The target was the bacterial copper-exporting P-type ATPase A, possibly a single domain of it, and the binder was an antibody Fv. All structures and binding effects described here were predicted computationally, not measured in a laboratory.

Target sequence: MAKVVELAIEGMTCEHCVNSVTKALRSVPGVREAHVSLEAKSARVEGDDFDPQALVSAVREEGYEASLKA

Starting design: VH: EVQLLESGGGLVQPGGSLRLSCAASGFTSDYYGMNWVRQAPGKGLEWVSSIRTLLGYTYYADSLKGRFTISRDNSKNTLYLQMNSLRAEDTAVYYCARKEKHGKEIWGQGTLVTVSS VL: QSVLTQPPSASGTPGQRVTISCTGTSSDVLDDDDISWYQQLPGTAPKLLIYGDHKRHSGVPNRFSGSKSGTSASLAISGLRSEDFADYYCGTYLYEKHRLVFGGGTRLEIK

A model of the two together, with the target as the first chain:
Amino acid sequence: MAKVVELAIEGMTCEHCVNSVTKALRSVPGVREAHVSLEAKSARVEGDDFDPQALVSAVREEGYEASLKA
Amino acid sequence: EVQLLESGGGLVQPGGSLRLSCAASGFTSDYYGMNWVRQAPGKGLEWVSSIRTLLGYTYYADSLKGRFTISRDNSKNTLYLQMNSLRAEDTAVYYCARKEKHGKEIWGQGTLVTVSS
Amino acid sequence: QSVLTQPPSASGTPGQRVTISCTGTSSDVLDDDDISWYQQLPGTAPKLLIYGDHKRHSGVPNRFSGSKSGTSASLAISGLRSEDFADYYCGTYLYEKHRLVFGGGTRLEIK
């Protein structure tokens, strides 16, 4: 089942941060695409049957704070 | 300051089993990954296994899949490596390493496993 | 075959600068991945020197520096000292393969 989730992300300061977070999000099972914005301090994640809380954990494991957007 | 201490190594016969432990001491900061890395005598570093602490996912080097199991006891702040069906080529010093915030890592001093008849 | 390639040895004399390379074996390795460098003195455990391509770990002298361009990374050691005799490893985490990989190591001799 297709789904889209957005995250708020704190602590990203450069494009290397964006690349790391993007790779981490795409590593979560079920994720097809992840689009991370440094300016918006957010990510938009698309996929099928992924666990939204696993996205938060993946970003935190890269050293950034994250939460799901309503 | 955090220190990692490996234990459980020793001499074991081929086909035997050992469980390695890695205990953290001192004040611990946030950390997100734990690894086992081994080094055979006179050889380089070889990654063995990882656990991602928040996600709980475990990963193994392809050649070791099915024989070794990584696990963690959060209440004891201890990482384990269960090694079964040991072979002579598993002889090595086994290090634990902990991934901390911002890509930093700390390593233990290692524990020697010798697999010999 | 190693994913990260290092020269097996390097040498220098006290006071000189030496550079140790670490090269990914495909165009995707190291391009977007952070590299770490480790020092292993004889008879001791490896210690982290450099993380995030160029950041020095706590307590590491500024004569150690790291850099990366494309799929190639370098550890530079300036002002060589006899205590720099060690094996040096590069390492990286491959997100898509969920694994940590190391180069084969470089033994630095001080002559």
């Amino acid at each position: 089942m297709a789904k889209v989730v957005e995250l708020a992300i704190e602590g990203m300061t450069c494009e290397h941060c964006v690349n790391s977070v993007t790779k981490a999000l795409r590593s979560v099972p079920g994720v097809r695409e992840a689009h991370v914005s440094l300016e918006a301090k957010s990510a938009r994640v698309e996929g099928d049957d992924f666990d939204p809380q696993a996205l938060v954990s993946a970003v935190r494991e890269e050293g950034y704070e994250a939460s799901l957007k309503a | 300051e955090v220190q990692l201490l490996e234990s459980g190594g020793g001499l074991v016969q081929p086909g035997g089993s050992l469980r390695l432990s890695c205990a953290a001491s001192g004040f611990t900061s946030d950390y997100y990954g734990m690894n086992w890395v081994r080094q055979a005598p006179g050889k380089g570093l070889e990654w063995v296994s990882s656990i991602r602490t928040l996600l709980g996912y475990t990963y193994y080097a392809d050649s070791l899949k099915g024989r070794f199991t990584i696990s963690r006891d959060n209440s004891k702040n201890t990482l384990y490596l269960q090694m079964n069906s040991l072979r002579a080529e598993d002889t090595a010093v086994y290090y634990c390493a902990r991934k901390e915030k911002h890509g930093k890592e700390i390593w233990g001093q290692g524990t020697l496993v010798t697999v010999s008849s | 075959q190693s994913v990260l390639t290092q020269p097996p040895s390097a040498s220098g004399t006290p006071g000189q600068r030496v550079t140790i390379s670490c090269t990914g074996t495909s165009s995707d390795v190291l391009d977007d991945d952070d590299i770490s460098w480790y020092q292993q003195l004889p008879g001791t455990a490896p210690k982290l020197l450099i993380y995030g391509d160029h950041k020095r770990h706590s307590g590491v002298p500024n004569r150690f520096s790291g850099s990366k361009s494309g799929t190639s990374a370098s550890l530079a050691i300036s002002g060589l000292r006899s205590e720099d005799f060690a094996d040096y490893y590069c390492g990286t985490y491959l997100y898509e393969k969920h694994r940590l990989v190391f180069g084969g190591g470089t033994r630095l001799e001080i002559k």

Binder residues carry the prefix H: (heavy) or L: (light), target residues have none, and numbering is sequential along each chain.

The starting design sat against a largely helical surface. In CDR-H2, H:R52 formed a salt bridge with E61, while H:L54 and H:L55 hydrogen-bonded to it through their backbones and lay against S57. H:Y32 also touched E61. In CDR-L1, L:D32 and L:D33 engaged K23. In CDR-L3, L:Y95 rested against K23, A24 and E62, hydrogen-bonding to the last, and L:H98 met S27. Each variant was compared with the baseline, the best design up to that point.

## Variant 1

The predicted effect of H:L55P/L:D33S on binding was strongly positive. Proline gave up the leucine's contacts with A54, S57 and E61, and serine lost the salt bridge to K23. However, H:T53 gained a hydrogen bond to E61, and H:L54 settled against Q53 and A54. Proline may have shaped CDR-H2 to its neighbours' advantage, although neither change was tested alone. Both entered the baseline.

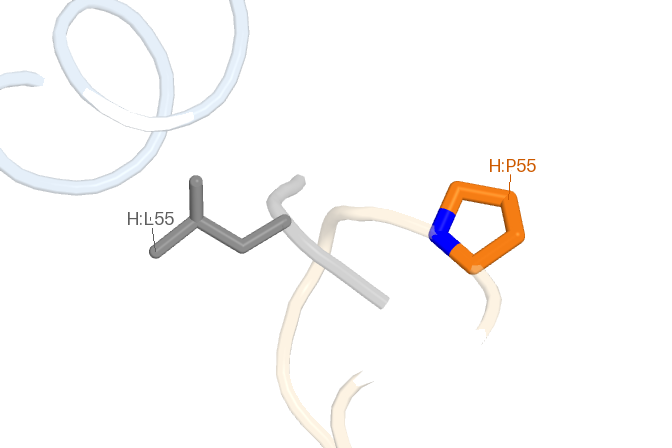
H:L55P, with the old side chain in gray laid onto the new pose and the new one in orange; target residues, blue in close-ups, are too distant to appear here. Each close-up shows one of several predicted models, with close polar atoms joined by dashes; the text counts only contacts that most of the models share.

## Variant 2

Variant H:H102L/L:D31E behaved in the model as a compromised binder. H:H102 in CDR-H3 had hydrogen-bonded to the E62 backbone, whereas leucine only leaned against G63. In CDR-L1, position 31 lost its backbone hydrogen bond to K23. These losses may have outweighed a new bond between H:T53 and S57.

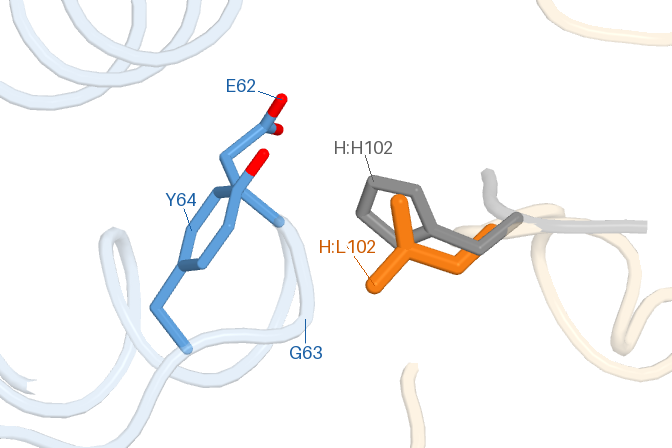
H:H102L beside target E62, G63 and Y64.

## Variant 3

The predicted affinity of H:T53L/H:K101R was lower than that of the baseline. Leucine kept the backbone bond to E61 but lacked the hydroxyl for a side-chain bond. Arginine in CDR-H3 preserved the lysine's salt bridge with E62 and added a hydrogen bond to S20, while H:H102 reached Y64. The missing hydroxyl was a plausible cause, though not an isolated one.

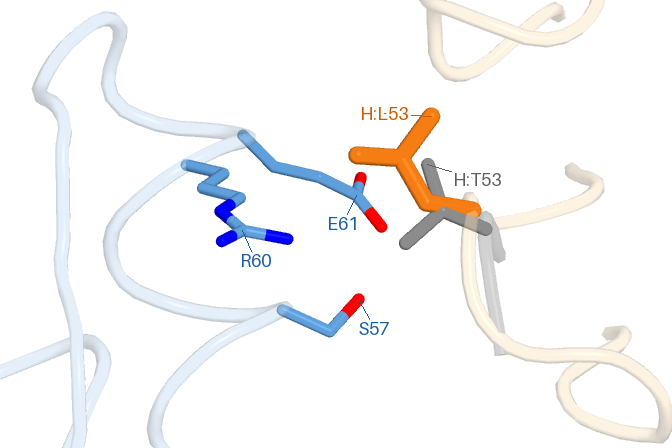
H:T53L beside target S57, R60 and E61.

## Variant 4

H:P55G was a probable impairment, according to the prediction. Neither residue held a steady contact with the target, yet with glycine the H:T53 hydrogen bond to E61 and the H:L54 contacts with Q53 and A54 disappeared. This suggested that the rigid proline held its neighbours in place better than flexible glycine could.

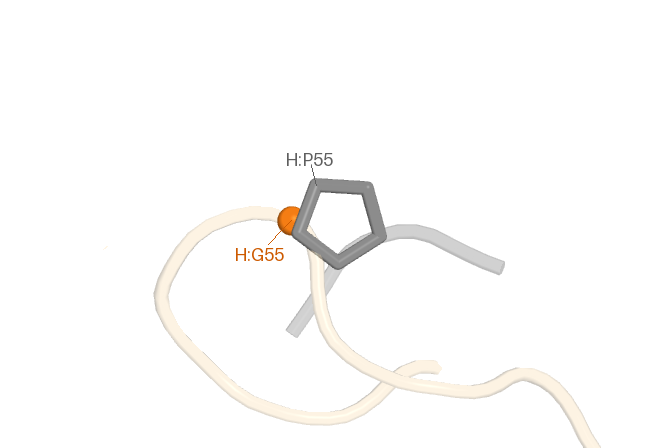
H:P55G, with no target residue near enough to show.

## Variant 5

When L:D34E was examined, predicted binding was diminished. The aspartate in CDR-L1 had hydrogen-bonded to H16, whereas glutamate merely touched it. With the charge unchanged, the extra methylene probably put the carboxylate out of position.

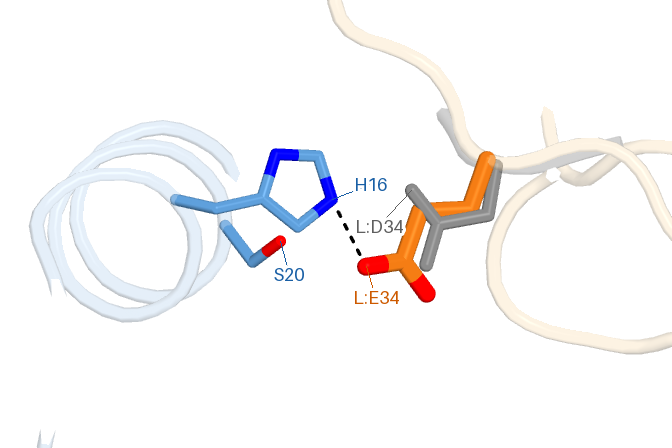
L:D34E beside target H16 and S20.

## Variant 6

The computed effect of L:D32S/L:D34E/L:Y95K was strongly negative. The changes involved residues that had bonded to K23, H16 and E62, respectively. The variant could not be placed reliably on the target, so its contacts were unknown. Losing an aromatic ring and adding a positive charge near K23 may have compounded the cost already seen for L:D34E.

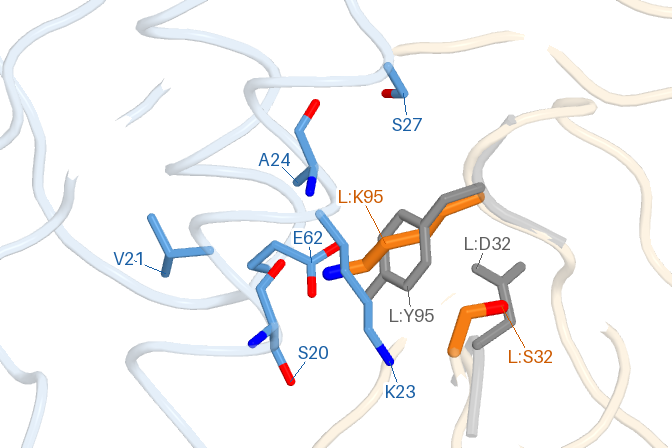
L:Y95K and L:D32S laid onto the baseline pose, near target K23, A24 and E62.

## Variant 7

Variant H:T53S/H:L54G/H:H102P behaved in the model much like the baseline, which was retained. Serine kept the threonine's bonds to E61, consistent with a role for the hydroxyl. Glycine gave up contact with Q53 and A54 but made a backbone bond to S57, and H:P55 now met A54. H:P102 touched E62 without the histidine's hydrogen bond. Gains and losses may have cancelled.

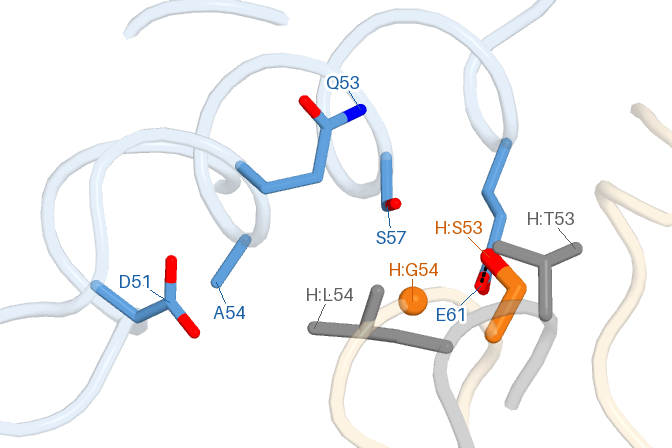
H:L54G and H:T53S near target Q53, A54, S57 and E61.

## Variant 8

For H:R52Y/H:K101N/L:H98S, predicted affinity was far lower than for the baseline. The changes removed the cations paired with E61 and E62, along with the histidine that had bonded to the S27 backbone. No dependable binding mode emerged. Leaving the adjacent glutamates without these partners was a likely contributor, but the effects could not be separated.

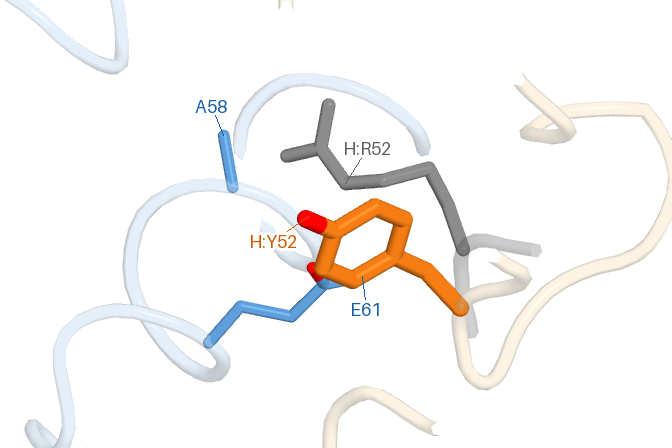
H:R52Y laid onto the baseline pose, near target A58 and E61.

## Variant 9

Modelling marked H:G33L/H:L54Y/L:S33N as a probable improvement. Tyrosine kept the leucine's contacts with Q53 and A54, extended to hydrogen-bond with D51, and made a backbone bond to S57. Asparagine hydrogen-bonded to K23, which serine had only grazed. Position 33 of CDR-H1 remained marginal to E61. L:D34 also settled against H16, while L:H98 lost its bond to S27. The longer reach of tyrosine and asparagine plausibly helped, though neither was isolated. All three changes were carried forward.

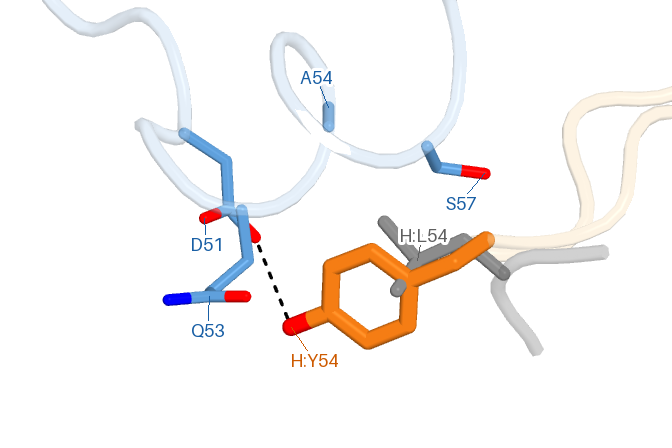
H:L54Y beside target D51, Q53, A54 and S57.

## Variant 10

H:T53A/H:H102L/L:H98E was examined next, and it diminished predicted binding. Alanine lost the side-chain bond to E61, and glutamate in CDR-L3 scarcely reached S27. H:L102 met G63, where histidine had only brushed Y64. H:K101 gained bonds to S20 and E62, but H:Y31 lost its contacts with S57, R60 and E61. As in variant 3, removal of the position 53 hydroxyl accompanied a decline.

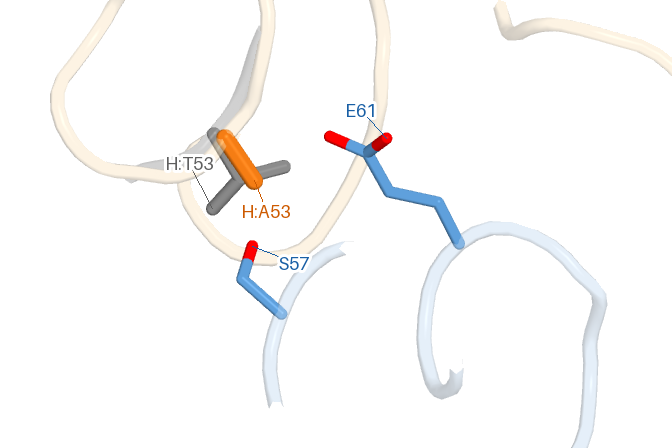
H:T53A beside target S57 and E61.

## Variant 11

The modelled effect of H:K104L/L:H57A on binding was negative. Neither site, in CDR-H3 and CDR-L2 respectively, contacted the target steadily before or after. H:K101 gained contact with E62, but H:Y31 lost its hold on S57 and R60. The effect was presumably indirect, and the contacts did not show how it arose.

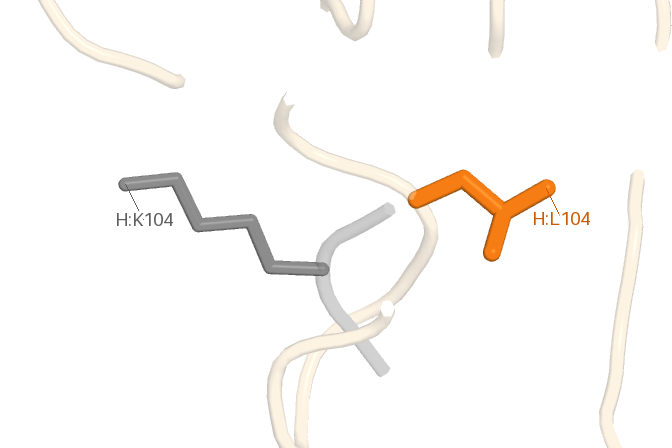
H:K104L, with the old binder laid onto the new pose and no target residue near enough to show.

## Variant 12

Variant H:R52K/H:Y54W/H:P55E behaved in the model as a severely compromised binder. Its position on the target was too uncertain to assign contacts. Lysine kept the charge but not the guanidinium that had paired with E61, tryptophan lacked the hydroxyl suited to D51, and glutamate replaced the rigid proline near an acidic surface. Any of these could have contributed.

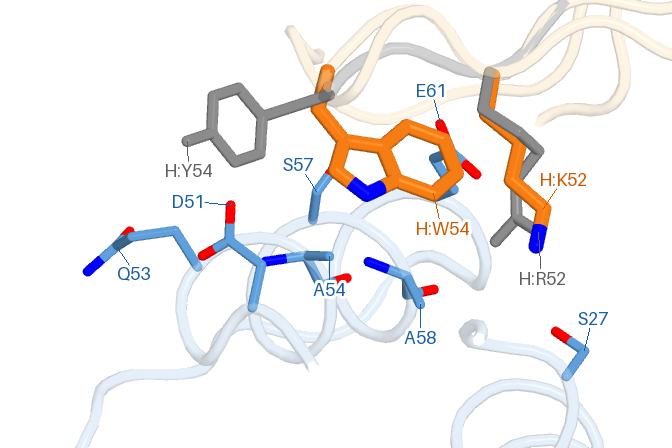
H:Y54W and H:R52K laid onto the baseline pose, near target D51, S57 and E61.

## Variant 13

The affinity predicted for H:E105L was higher than for the baseline. This CDR-H3 position had no steady target contact with either residue, and the only gain was H:P55 settling against A54. Removing a negative charge or altering the loop's support might have helped, but the contacts left the cause unresolved. The change entered the baseline.

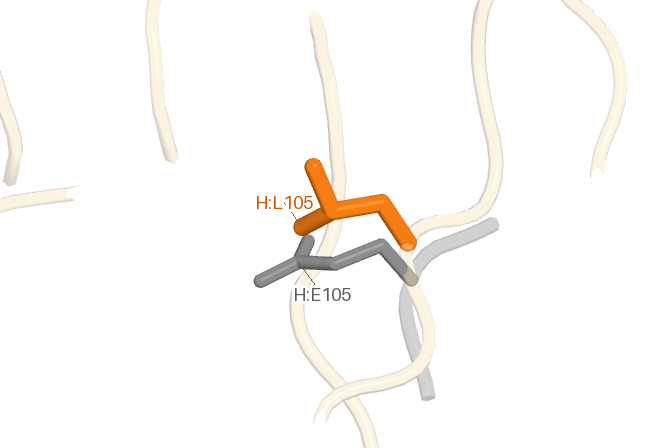
H:E105L, with no target residue near enough to show.

## Variant 14

H:H102F was, by prediction, probably a wash. Histidine had only brushed Y64, while phenylalanine lay against H16. The new aromatic contact apparently added little, and the baseline was retained.

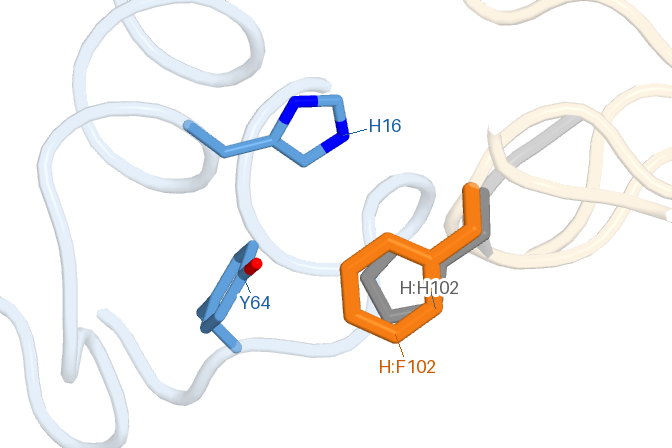
H:H102F near target H16 and Y64.

## Variant 15

When H:Y31W/H:R52D/H:Y54R was examined, predicted binding was greatly diminished. Aspartate replaced the arginine's salt bridge to E61 and hydrogen bond to S27 with a like charge close to E61. Tryptophan still touched R60 but lost the bond to it and the contacts with S57 and E61. H:R54 kept only the backbone bond to S57. L:H98 regained its bond to S27. Charge repulsion probably added to the cost of replacing both tyrosines.

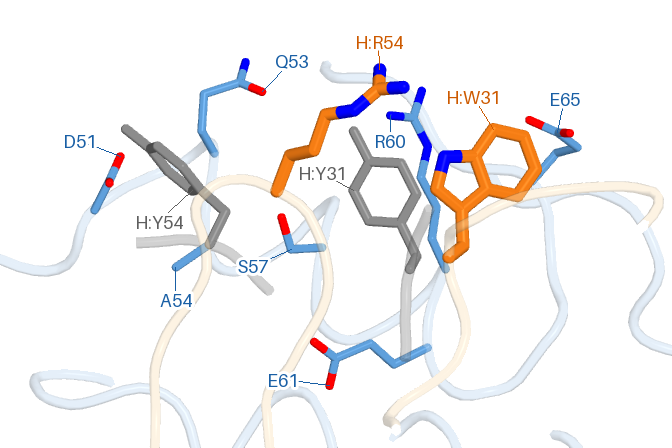
H:Y54R and H:Y31W near target D51, S57, R60 and E61.

## Variant 16

The predicted effect of L:D32G on binding was neutral. Glycine made the same backbone hydrogen bond to K23 as aspartate, suggesting that the side chain was dispensable. The change was not carried forward.

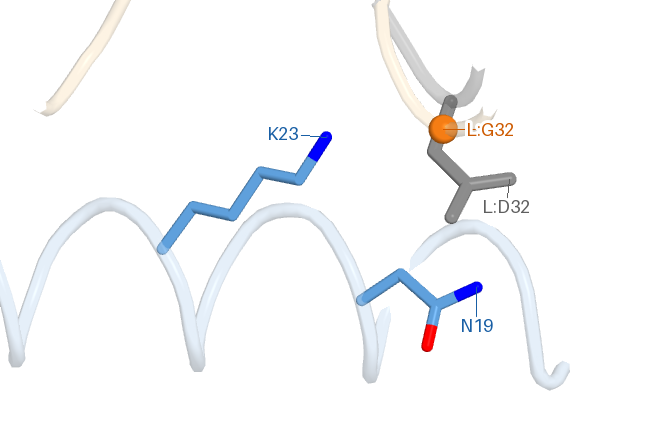
L:D32G near target N19 and K23.

## Variant 17

Variant L:Y95R behaved in the model as a badly compromised binder. Arginine formed a salt bridge with E62 and still touched K23, but lost the tyrosine's snug fit against A24 and E62. In the heavy chain, H:Y31 lost contact with E61, H:T53 lost a bond to it, and H:R52 released S27. The ring therefore seemed to help seat the whole interface, a role the added salt bridge did not replace.

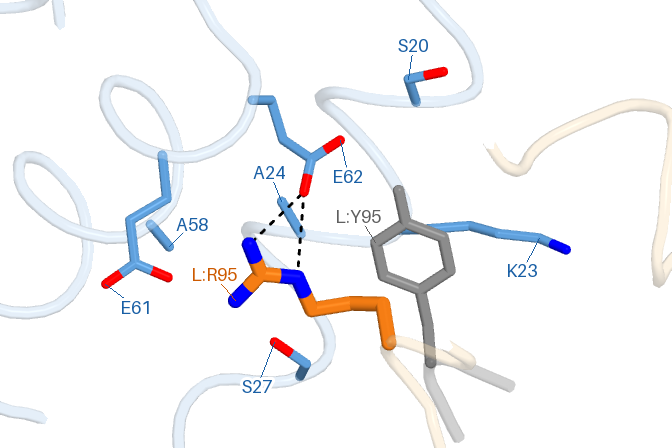
L:Y95R near target K23, A24, S27 and E62.

## Final design and target preferences

The best design was variant 13, which carried H:G33L/H:L54Y/H:L55P/H:E105L/L:D33N. It was predicted to bind far better than the starting design, with a confidently modelled interface.

Final design: VH: EVQLLESGGGLVQPGGSLRLSCAASGFTSDYYLMNWVRQAPGKGLEWVSSIRTYPGYTYYADSLKGRFTISRDNSKNTLYLQMNSLRAEDTAVYYCARKEKHGKLIWGQGTLVTVSS VL: QSVLTQPPSASGTPGQRVTISCTGTSSDVLDDNDISWYQQLPGTAPKLLIYGDHKRHSGVPNRFSGSKSGTSASLAISGLRSEDFADYYCGTYLYEKHRLVFGGGTRLEIK

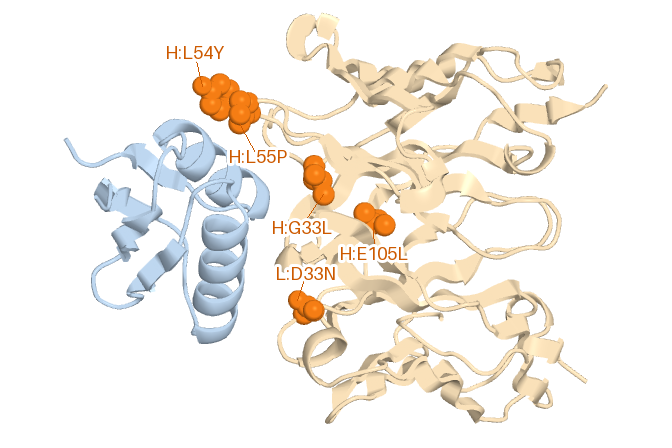
The final complex, with the target in pale blue, the binder in pale orange and side chains that differ from the start as orange spheres.

The predictions favored an interface built around E61, E62 and K23. At E61, they favored arginine at H:52 and a small hydroxyl side chain at H:53, although both positions were changed only in combinations. Tyrosine suited H:54, reaching D51, and H:31, bonding to R60. Proline at H:55 appeared to support CDR-H2, and leucine was preferred to glutamate at H:105 despite lying outside the interface. H:K99 supplied a salt bridge to E62 but was never varied.

In the light chain, the predictions favored tyrosine at L:95 across K23, A24 and E62, and the short aspartate at L:34 for H16. Asparagine at L:33 offered a hydrogen bond to K23. L:32 tolerated glycine and H:102 tolerated phenylalanine, without gain.

The predictions argued against a cation at L:95, glutamate at L:34 and glycine at H:55 and, less directly, against an acid facing E61 or loss of the H:53 hydroxyl.